# Minibinder mutations against the head-tail connector protein of Acinetobacter baumannii

Target, the head-tail connector protein: MITLERAKLQCRVDHDDEDVLFLEWIAQADEEIAIDIDRKIISNESERTSDTDIVDCKKLDNARLIFIEYKYLS

Starting minibinder: NDDENKVEIIISKEARKAFKKHPKASKEVYKQIIIKVNKYMIRNPDLGHKDVKFTIEFDDDNKFHGKIFFYTKKGKLVKQKDFIVDVKDYQ

Structure prediction before any mutation:
């Protein structure tokens, strides 16, 4: 999970005025990413039902940070 | 390979202005980056911790030019993926 501090660092934000927005974006990221790439995110390999399923892991952190910065720039 | 991933976004001045003026095309630029980054990271599980840099530029023909660079922890470029988003296709 991306922390508030990491999300703010990604966007080069050094104040607290938008913390509620960052927390909302962090909470929304995985669902929005899954919709955007048309893939299911699963908690572990034993839950796999399709070859295209993505196991939740640190590999998604890049996507989470990109999503958060996109929201901040918009 | 337990270090935090570094993501660097470099957007030109023209692209920043265009991002705000063209929200649908901007959404597609973001989607292209997300799709390409996730596909590469999934297909290369030993790299699921690597640095990513991307640049976004906007040209005189109303097109966004995106470039995605994937680096090893030692700073070696191992992959580049490019894409174009035409504003006219996303109105």
């Amino acid at each position: 999970m991306i922390t508030l501090e990491r999300a703010k660092l990604q966007c080069r934000v050094d104040h607290d005025d938008e913390d509620v927005l960052f927390l909302e974006w962090i909470a929304q990221a995985d669902e929005e990413i899954a919709i955007d790439i048309d893939r299911k995110i699963i908690s572990n390999e034993s839950e796999r039902t399709s070859d295209t399923d993505i196991v939740d892991c640190k590999k998604l952190d890049n996507a989470r940070l990109i999503f958060i910065e996109y929201k901040y720039l918009s | 390979n337990d270090d935090e991933n570094k993501v660097e976004i470099i957007i030109s001045k023209e692209a920043r202005k265009a991002f705000k003026k063209h929200p649908k095309a901007s959404k597609e630029v973001y989607k292209q980056i997300i799709i390409k980054v996730n596909k590469y990271m999934i297909r290369n599980p030993d790299l699921g911790h690597k640095d990513v840099k991307f640049t976004i530029e906007f040209d005189d023909d109303n097109k966004f030019h995106g470039k995605i660079f994937f680096y090893t922890k030692k700073g070696k470029l191992v992959k580049q993926k490019d894409f174009i988003v035409d504003v006219k296709d996303y109105q």

Every structure and outcome here is computed, and none comes from a binding measurement.

## Round 1: Ser26→Ala

What happens when Ser26, in the binder's second helix, becomes alanine?

Prediction: Computed affinity is essentially unchanged. Serine and alanine both only graze target Tyr70, so the hydroxyl seems to contribute little. The starting design remains the current lead.

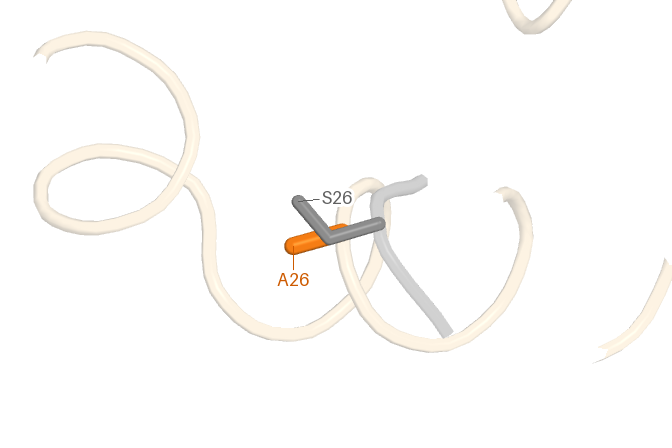
Ser26→Ala, with the old side chain gray and the new one orange; target residues, blue in close-ups, are too distant to appear here. Throughout, dashed lines are the polar contacts of just the one model drawn; the text follows the consensus of the predictions, so the two can differ.

## Round 2: Val7→Thr

How does threonine fare in place of Val7, in the binder's first strand?

Prediction: The mutation is predicted to be harmless, and the current lead stays. Valine rests against target Asn62, Leu65 and Ile66 and makes a backbone hydrogen bond to target Gln10. Threonine, similar in shape but polar, trades these for a hydrogen bond to Asn62, which may offset the loss.

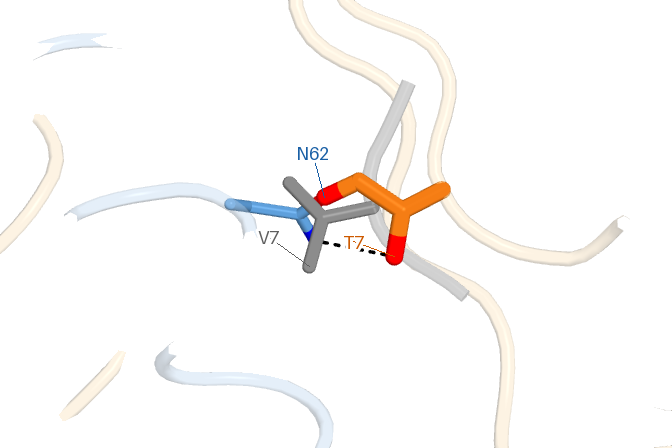
Val7→Thr beside target Asn62, with the old binder superimposed on the new pose.

## Round 3: Ile42→Ala

What follows from replacing Ile42, in the binder's second helix, with alanine?

Prediction: The calculation has no real preference, so isoleucine stays. Alanine gives up steady contact with target Ile54, which suggests that this hydrophobic contact matters little in the starting design.

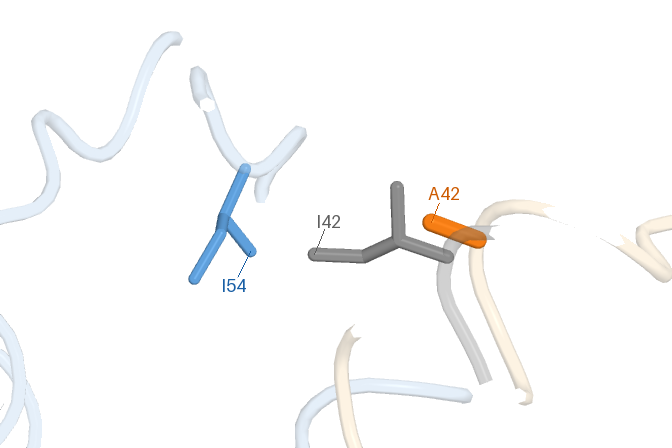
Ile42→Ala, shown with target Ile54.

## Round 4: Lys31→Tyr

What does tyrosine do in place of Lys31, in the binder's second helix?

Prediction: Predicted affinity decreases, and the mutation is dropped. Lysine lies against target Asp36, where its positive charge plausibly suits the acidic neighbor. The tyrosine variant cannot be placed reliably on the target, so its contacts offer no explanation.

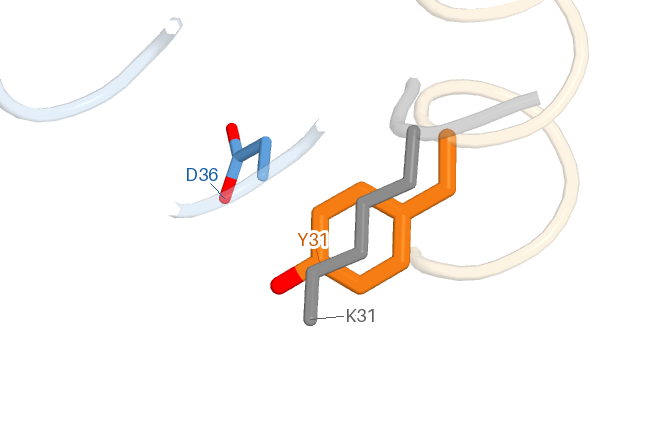
Lys31→Tyr, shown with target Asp36.

## Round 5: Tyr30→His

How does the complex respond when Tyr30, in the same binder helix, becomes histidine?

Prediction: Histidine is disfavored by the calculation and is not kept. Tyrosine hydrogen-bonds to target Asp36 and nestles against target Phe67 and Tyr70. A smaller, more polar ring may suit this aromatic patch less well, although the variant's binding pose is too uncertain to confirm that.

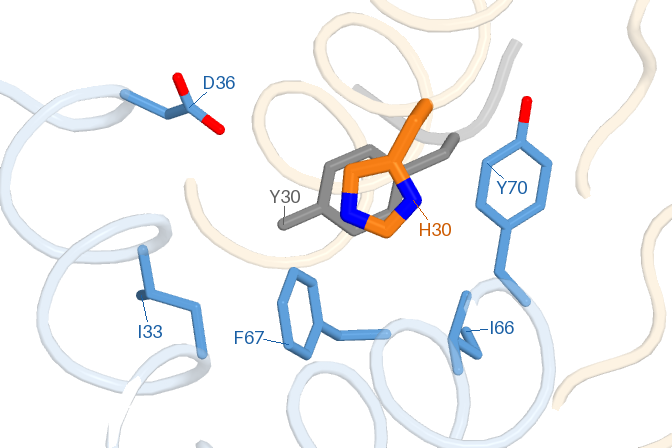
Tyr30→His among target Ile33, Asp36, Ile66, Phe67 and Tyr70.

## Round 6: Asn5→Gln

What is the effect of glutamine at Asn5, in the loop before the binder's first strand?

Prediction: Modelled affinity holds about level, and the current lead stands. Glutamine, one carbon longer, keeps the hydrogen bond and packing with target Asn62 but loses backbone-mediated hydrogen bonds to target Arg6 and Lys58. Elsewhere, binder Ile11 meets target Leu73 while binder Ile42 leaves target Ile54, so gains and losses may cancel.

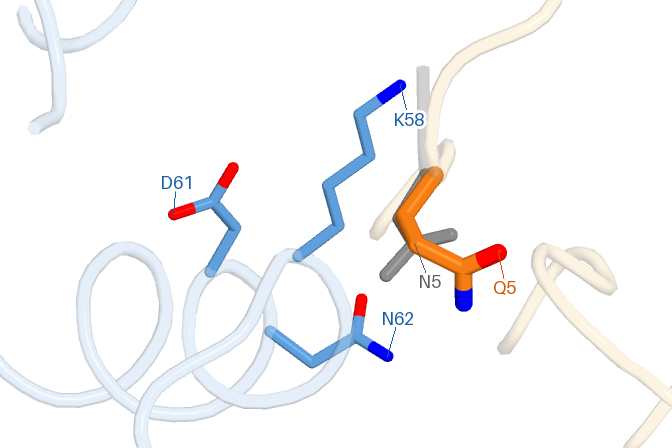
Asn5→Gln near target Lys58, Asp61 and Asn62.

## Round 7: Tyr30→Phe

What happens when Tyr30, in the binder's second helix, becomes phenylalanine?

Prediction: Predicted affinity increases, and this variant becomes the current lead. Without the hydroxyl, the ring loses its hydrogen bond to target Asp36 and its packing with Asp36 and Phe67, but stays against target Tyr70. Binder Ile34 now reaches target Phe67, and binder Lys50 gains a backbone hydrogen bond to target Asn62. Given the histidine result, a likely reading is that this patch prefers a nonpolar ring.

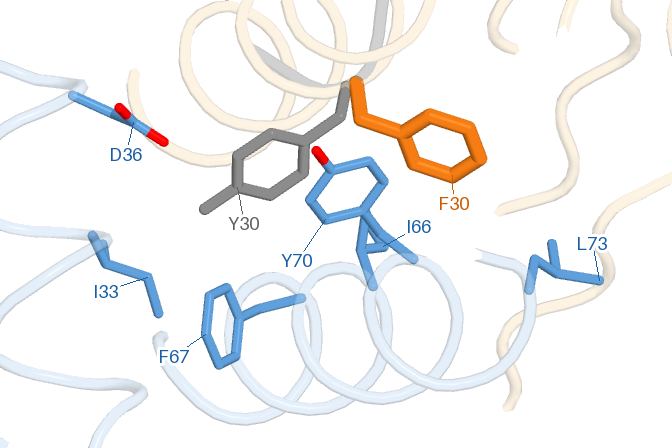
Tyr30→Phe among target Ile33, Asp36, Ile66, Phe67, Tyr70 and Leu73.

## Round 8: Asn5→Gln

How does the loop mutation Asn5→Gln fare in a binder carrying Phe30?

Prediction: It is again predicted to be harmless, with no gain to carry forward. Glutamine retains the backbone hydrogen bond to target Arg6 and still touches target Asn62, but the hydrogen bonds to Asn62 and the target Lys58 backbone disappear. This position appears to tolerate either amide.

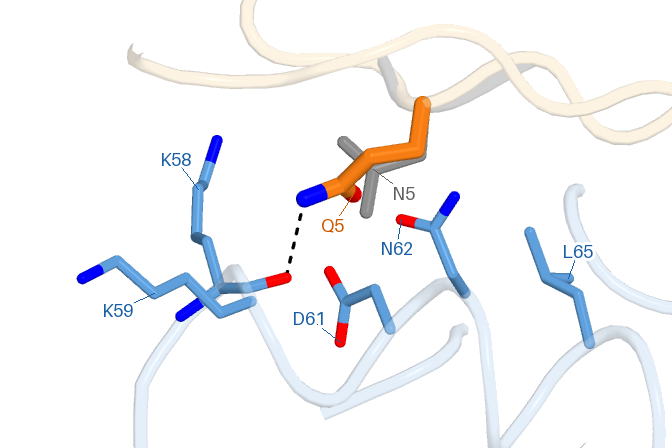
Asn5→Gln near target Lys58, Lys59, Asp61, Asn62 and Leu65.

## Round 9: Val7→Thr

What does the strand mutation Val7→Thr do in a binder carrying Phe30?

Prediction: This time it is predicted to be harmful, so valine stays. Threonine keeps the backbone hydrogen bond to target Gln10 and the contact with target Ile66, but swaps packing against target Asn62 and Leu65 for a hydrogen bond to Asn62. Binder Ile34 also parts from target Ile33, and binder Lys50 loses its bond to Asn62. These wider losses may explain why a mutation tolerated in the starting design is costly here.

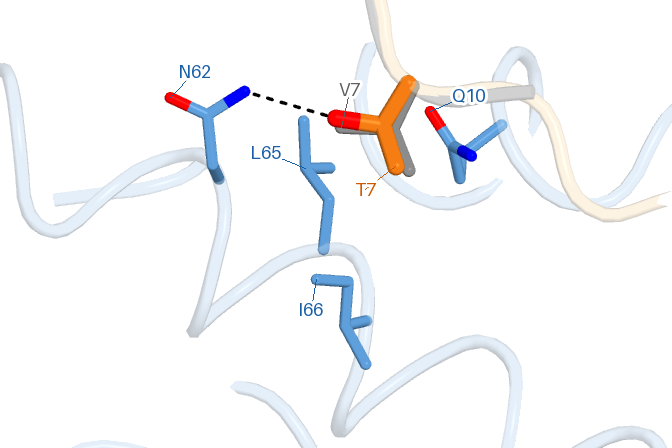
Val7→Thr with target Gln10, Asn62, Leu65 and Ile66.

## Round 10: Ser26→Met

What follows when methionine replaces Ser26, in the binder's second helix?

Prediction: The mutation is predicted to stabilize the complex greatly, and it joins Phe30 in the current lead. Where serine only brushes target Tyr70, methionine settles against both Tyr70 and target Leu73. Since alanine makes no difference here, the benefit probably comes from a nonpolar side chain long enough to cover this hydrophobic surface.

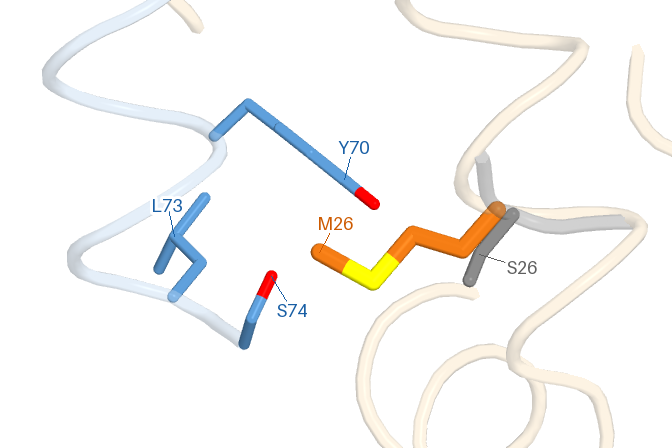
Ser26→Met with target Tyr70, Leu73 and Ser74.

## Round 11: Lys27→Met

How does methionine fare at the next position of the binder helix, Lys27?

Prediction: Predicted affinity decreases, and lysine is retained. In the current lead, lysine lies along target Tyr70 and forms a salt bridge with target Asp36. Methionine preserves the Tyr70 contact but has no charge, making the lost salt bridge the likely cost.

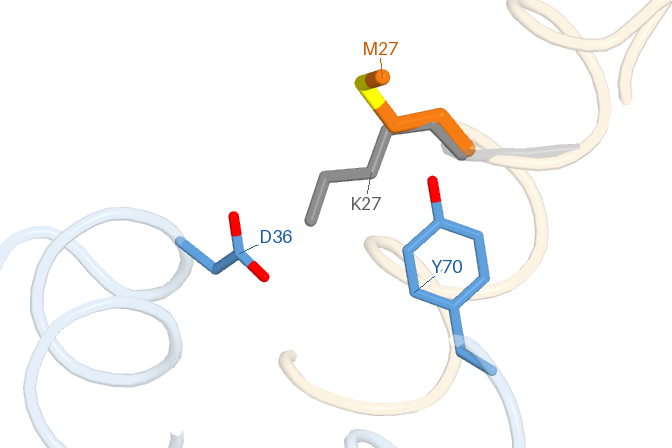
Lys27→Met with target Asp36 and Tyr70.

## Round 12: Ile35→Val

What is the effect of valine at Ile35, in the binder's second helix?

Prediction: The calculation rates the two about equally, leaving the current lead as it is. Both branched side chains touch target Ile37, so isoleucine's extra carbon seems dispensable.

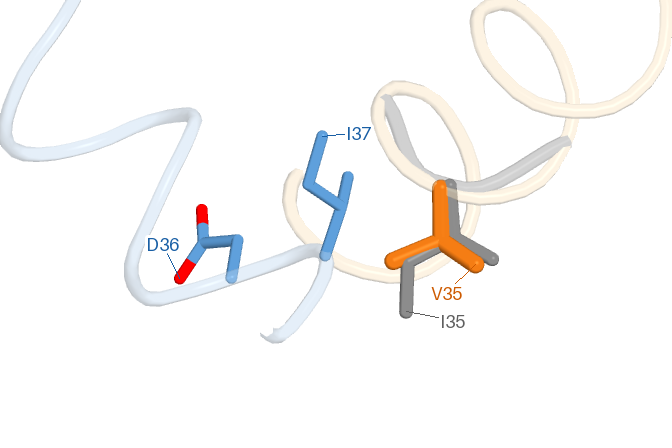
Ile35→Val beside target Asp36 and Ile37.

## Round 13: Phe54→Ile

What happens when Phe54, in the binder's second strand, becomes isoleucine?

Prediction: Isoleucine is favored by the calculation and enters the current lead alongside Met26 and Phe30. Either side chain contacts target Ile66. After the mutation, binder Ile9 also reaches Ile66, while binder Pro45 loses a backbone hydrogen bond to target Lys59. The smaller residue may let the binder's strands fit more closely around Ile66.

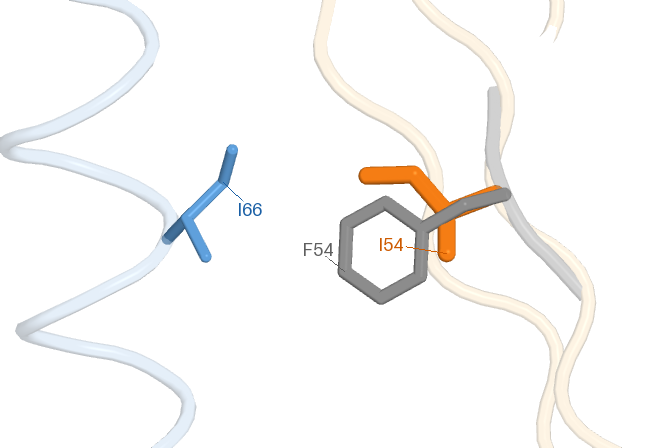
Binder Phe54→Ile beside target Ile66.

## Round 14: Ile9→Val

How does the complex respond to valine at Ile9, in the binder's first strand?

Prediction: Expected affinity barely moves, and isoleucine stays. Valine still touches target Glu69 but no longer reaches target Ile66. That contact is therefore unlikely to explain the previous round's gain by itself.

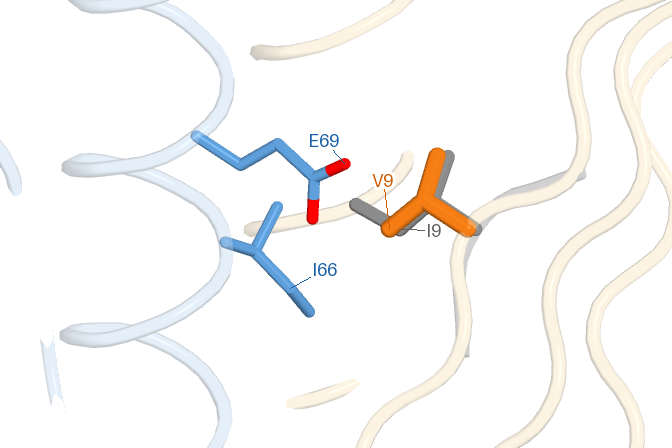
Ile9→Val with target Ile66 and Glu69.

## Round 15: Ile35→Trp

What does tryptophan do in place of Ile35, in the binder's second helix?

Prediction: It is predicted to destabilize the complex severely and is discarded. Isoleucine touches target Asp36 and Ile37, whereas tryptophan touches target Ile37 and Arg39, and binder His49 gains contact with target Lys58. These contacts alone do not explain so large a drop. Because valine is tolerated, the bulk of the indole ring is a plausible cause.

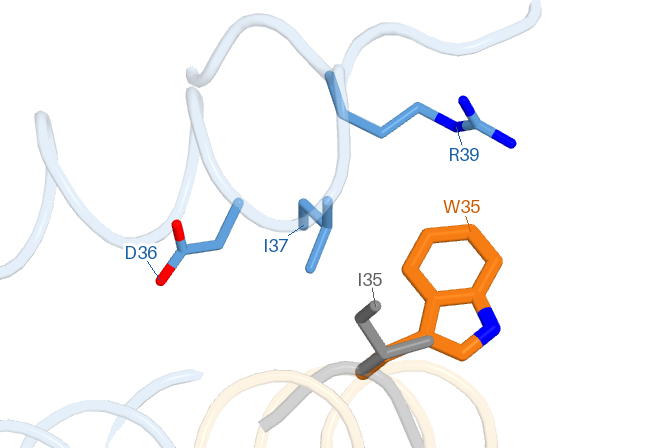
Ile35→Trp with target Asp36, Ile37 and Arg39.

## Round 16: Asn38→Val

What follows when Asn38, a turn farther along the binder helix, becomes valine?

Prediction: The mutation is predicted to be helpful and is added to the current lead. Asparagine contacts target Ile37, and valine extends this to target Leu60. Binder Met41 also meets Leu60, and binder Pro45 regains its backbone hydrogen bond to target Lys59. A nonpolar side chain probably suits these aliphatic neighbors better than an amide, which is costly to remove from water without a hydrogen-bonding partner.

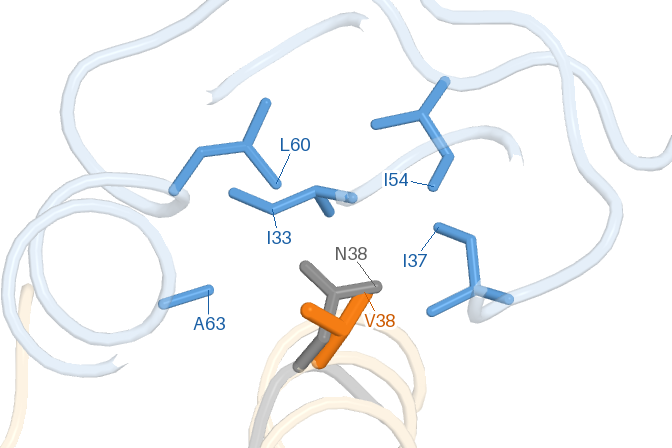
Asn38→Val among target Ile33, Ile37, Ile54, Leu60 and Ala63.

## Round 17: Phe30→Asp

How does aspartate fare in place of Phe30, in the binder's second helix?

Prediction: Predicted affinity decreases sharply, so phenylalanine stays. The ring sits against target Ile66 and Tyr70. With aspartate the binder shifts: the new residue hydrogen-bonds to target Gln28 and Tyr70, touches target Phe67 and forms a salt bridge with target Lys71.

Binder Asn5 loses its hydrogen bonds to target Arg6 and Asn62 and replaces binder Val7 in bonding to target Gln10, while binder Ile9 meets target Tyr70 and Leu73. The new contacts apparently cannot repay the cost of putting a charge on a hydrophobic patch and displacing the strand.

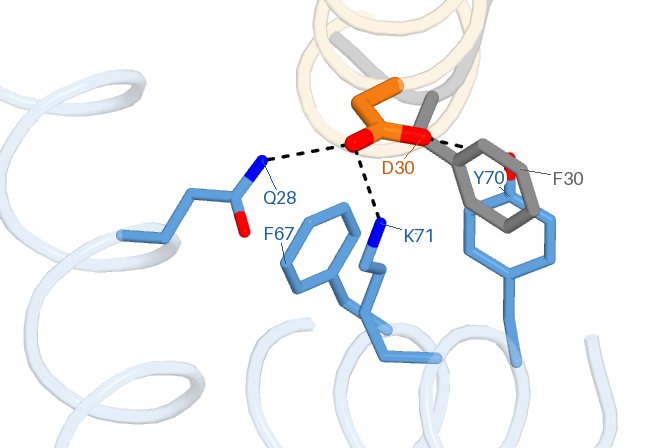
Phe30→Asp with target Gln28, Phe67, Tyr70 and Lys71, the old binder superimposed on the new pose.

## The final design

The best design overall carries Ser26→Met, Tyr30→Phe, Asn38→Val and Phe54→Ile. Its predicted affinity is far higher than that of the starting design, and its interface is modelled with confidence.

Final sequence: NDDENKVEIIISKEARKAFKKHPKAMKEVFKQIIIKVVKYMIRNPDLGHKDVKITIEFDDDNKFHGKIFFYTKKGKLVKQKDFIVDVKDYQ

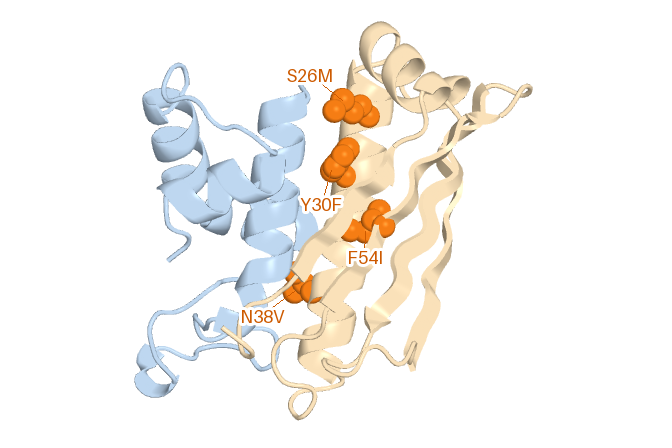
The final complex, with the target pale blue, the binder pale orange and the side chains that differ from the start as orange spheres.

## What this target wants from a binder

The predictions favor nonpolar coverage of the target's helical surface, largely by the binder's second helix. They prefer a long side chain such as methionine at binder position 26, reaching target Tyr70 and Leu73, and phenylalanine at position 30, against target Ile66 and Tyr70. Valine at binder position 38 suits target Ile37 and Leu60. Binder Val7, Ile9, Ile33, Ile34, Val37 and Ile54 gather around target Ile66, with isoleucine preferred to phenylalanine at position 54.

Around this core, the calculation favors keeping binder Lys27 and Lys31 near target Asp36. Binder Asn5 and Val7 supply backbone hydrogen bonds to target Arg6 and Gln10. Glutamine at binder position 5, valine at 9 or 35, and alanine at 42 are each tolerated in the designs where they are tried.

The predictions argue against histidine and especially aspartate at binder position 30, tryptophan at 35, methionine at 27 and tyrosine at 31. Threonine at position 7 is disfavored once Phe30 is present, so a mutation that looks harmless in one design needs checking again in the next.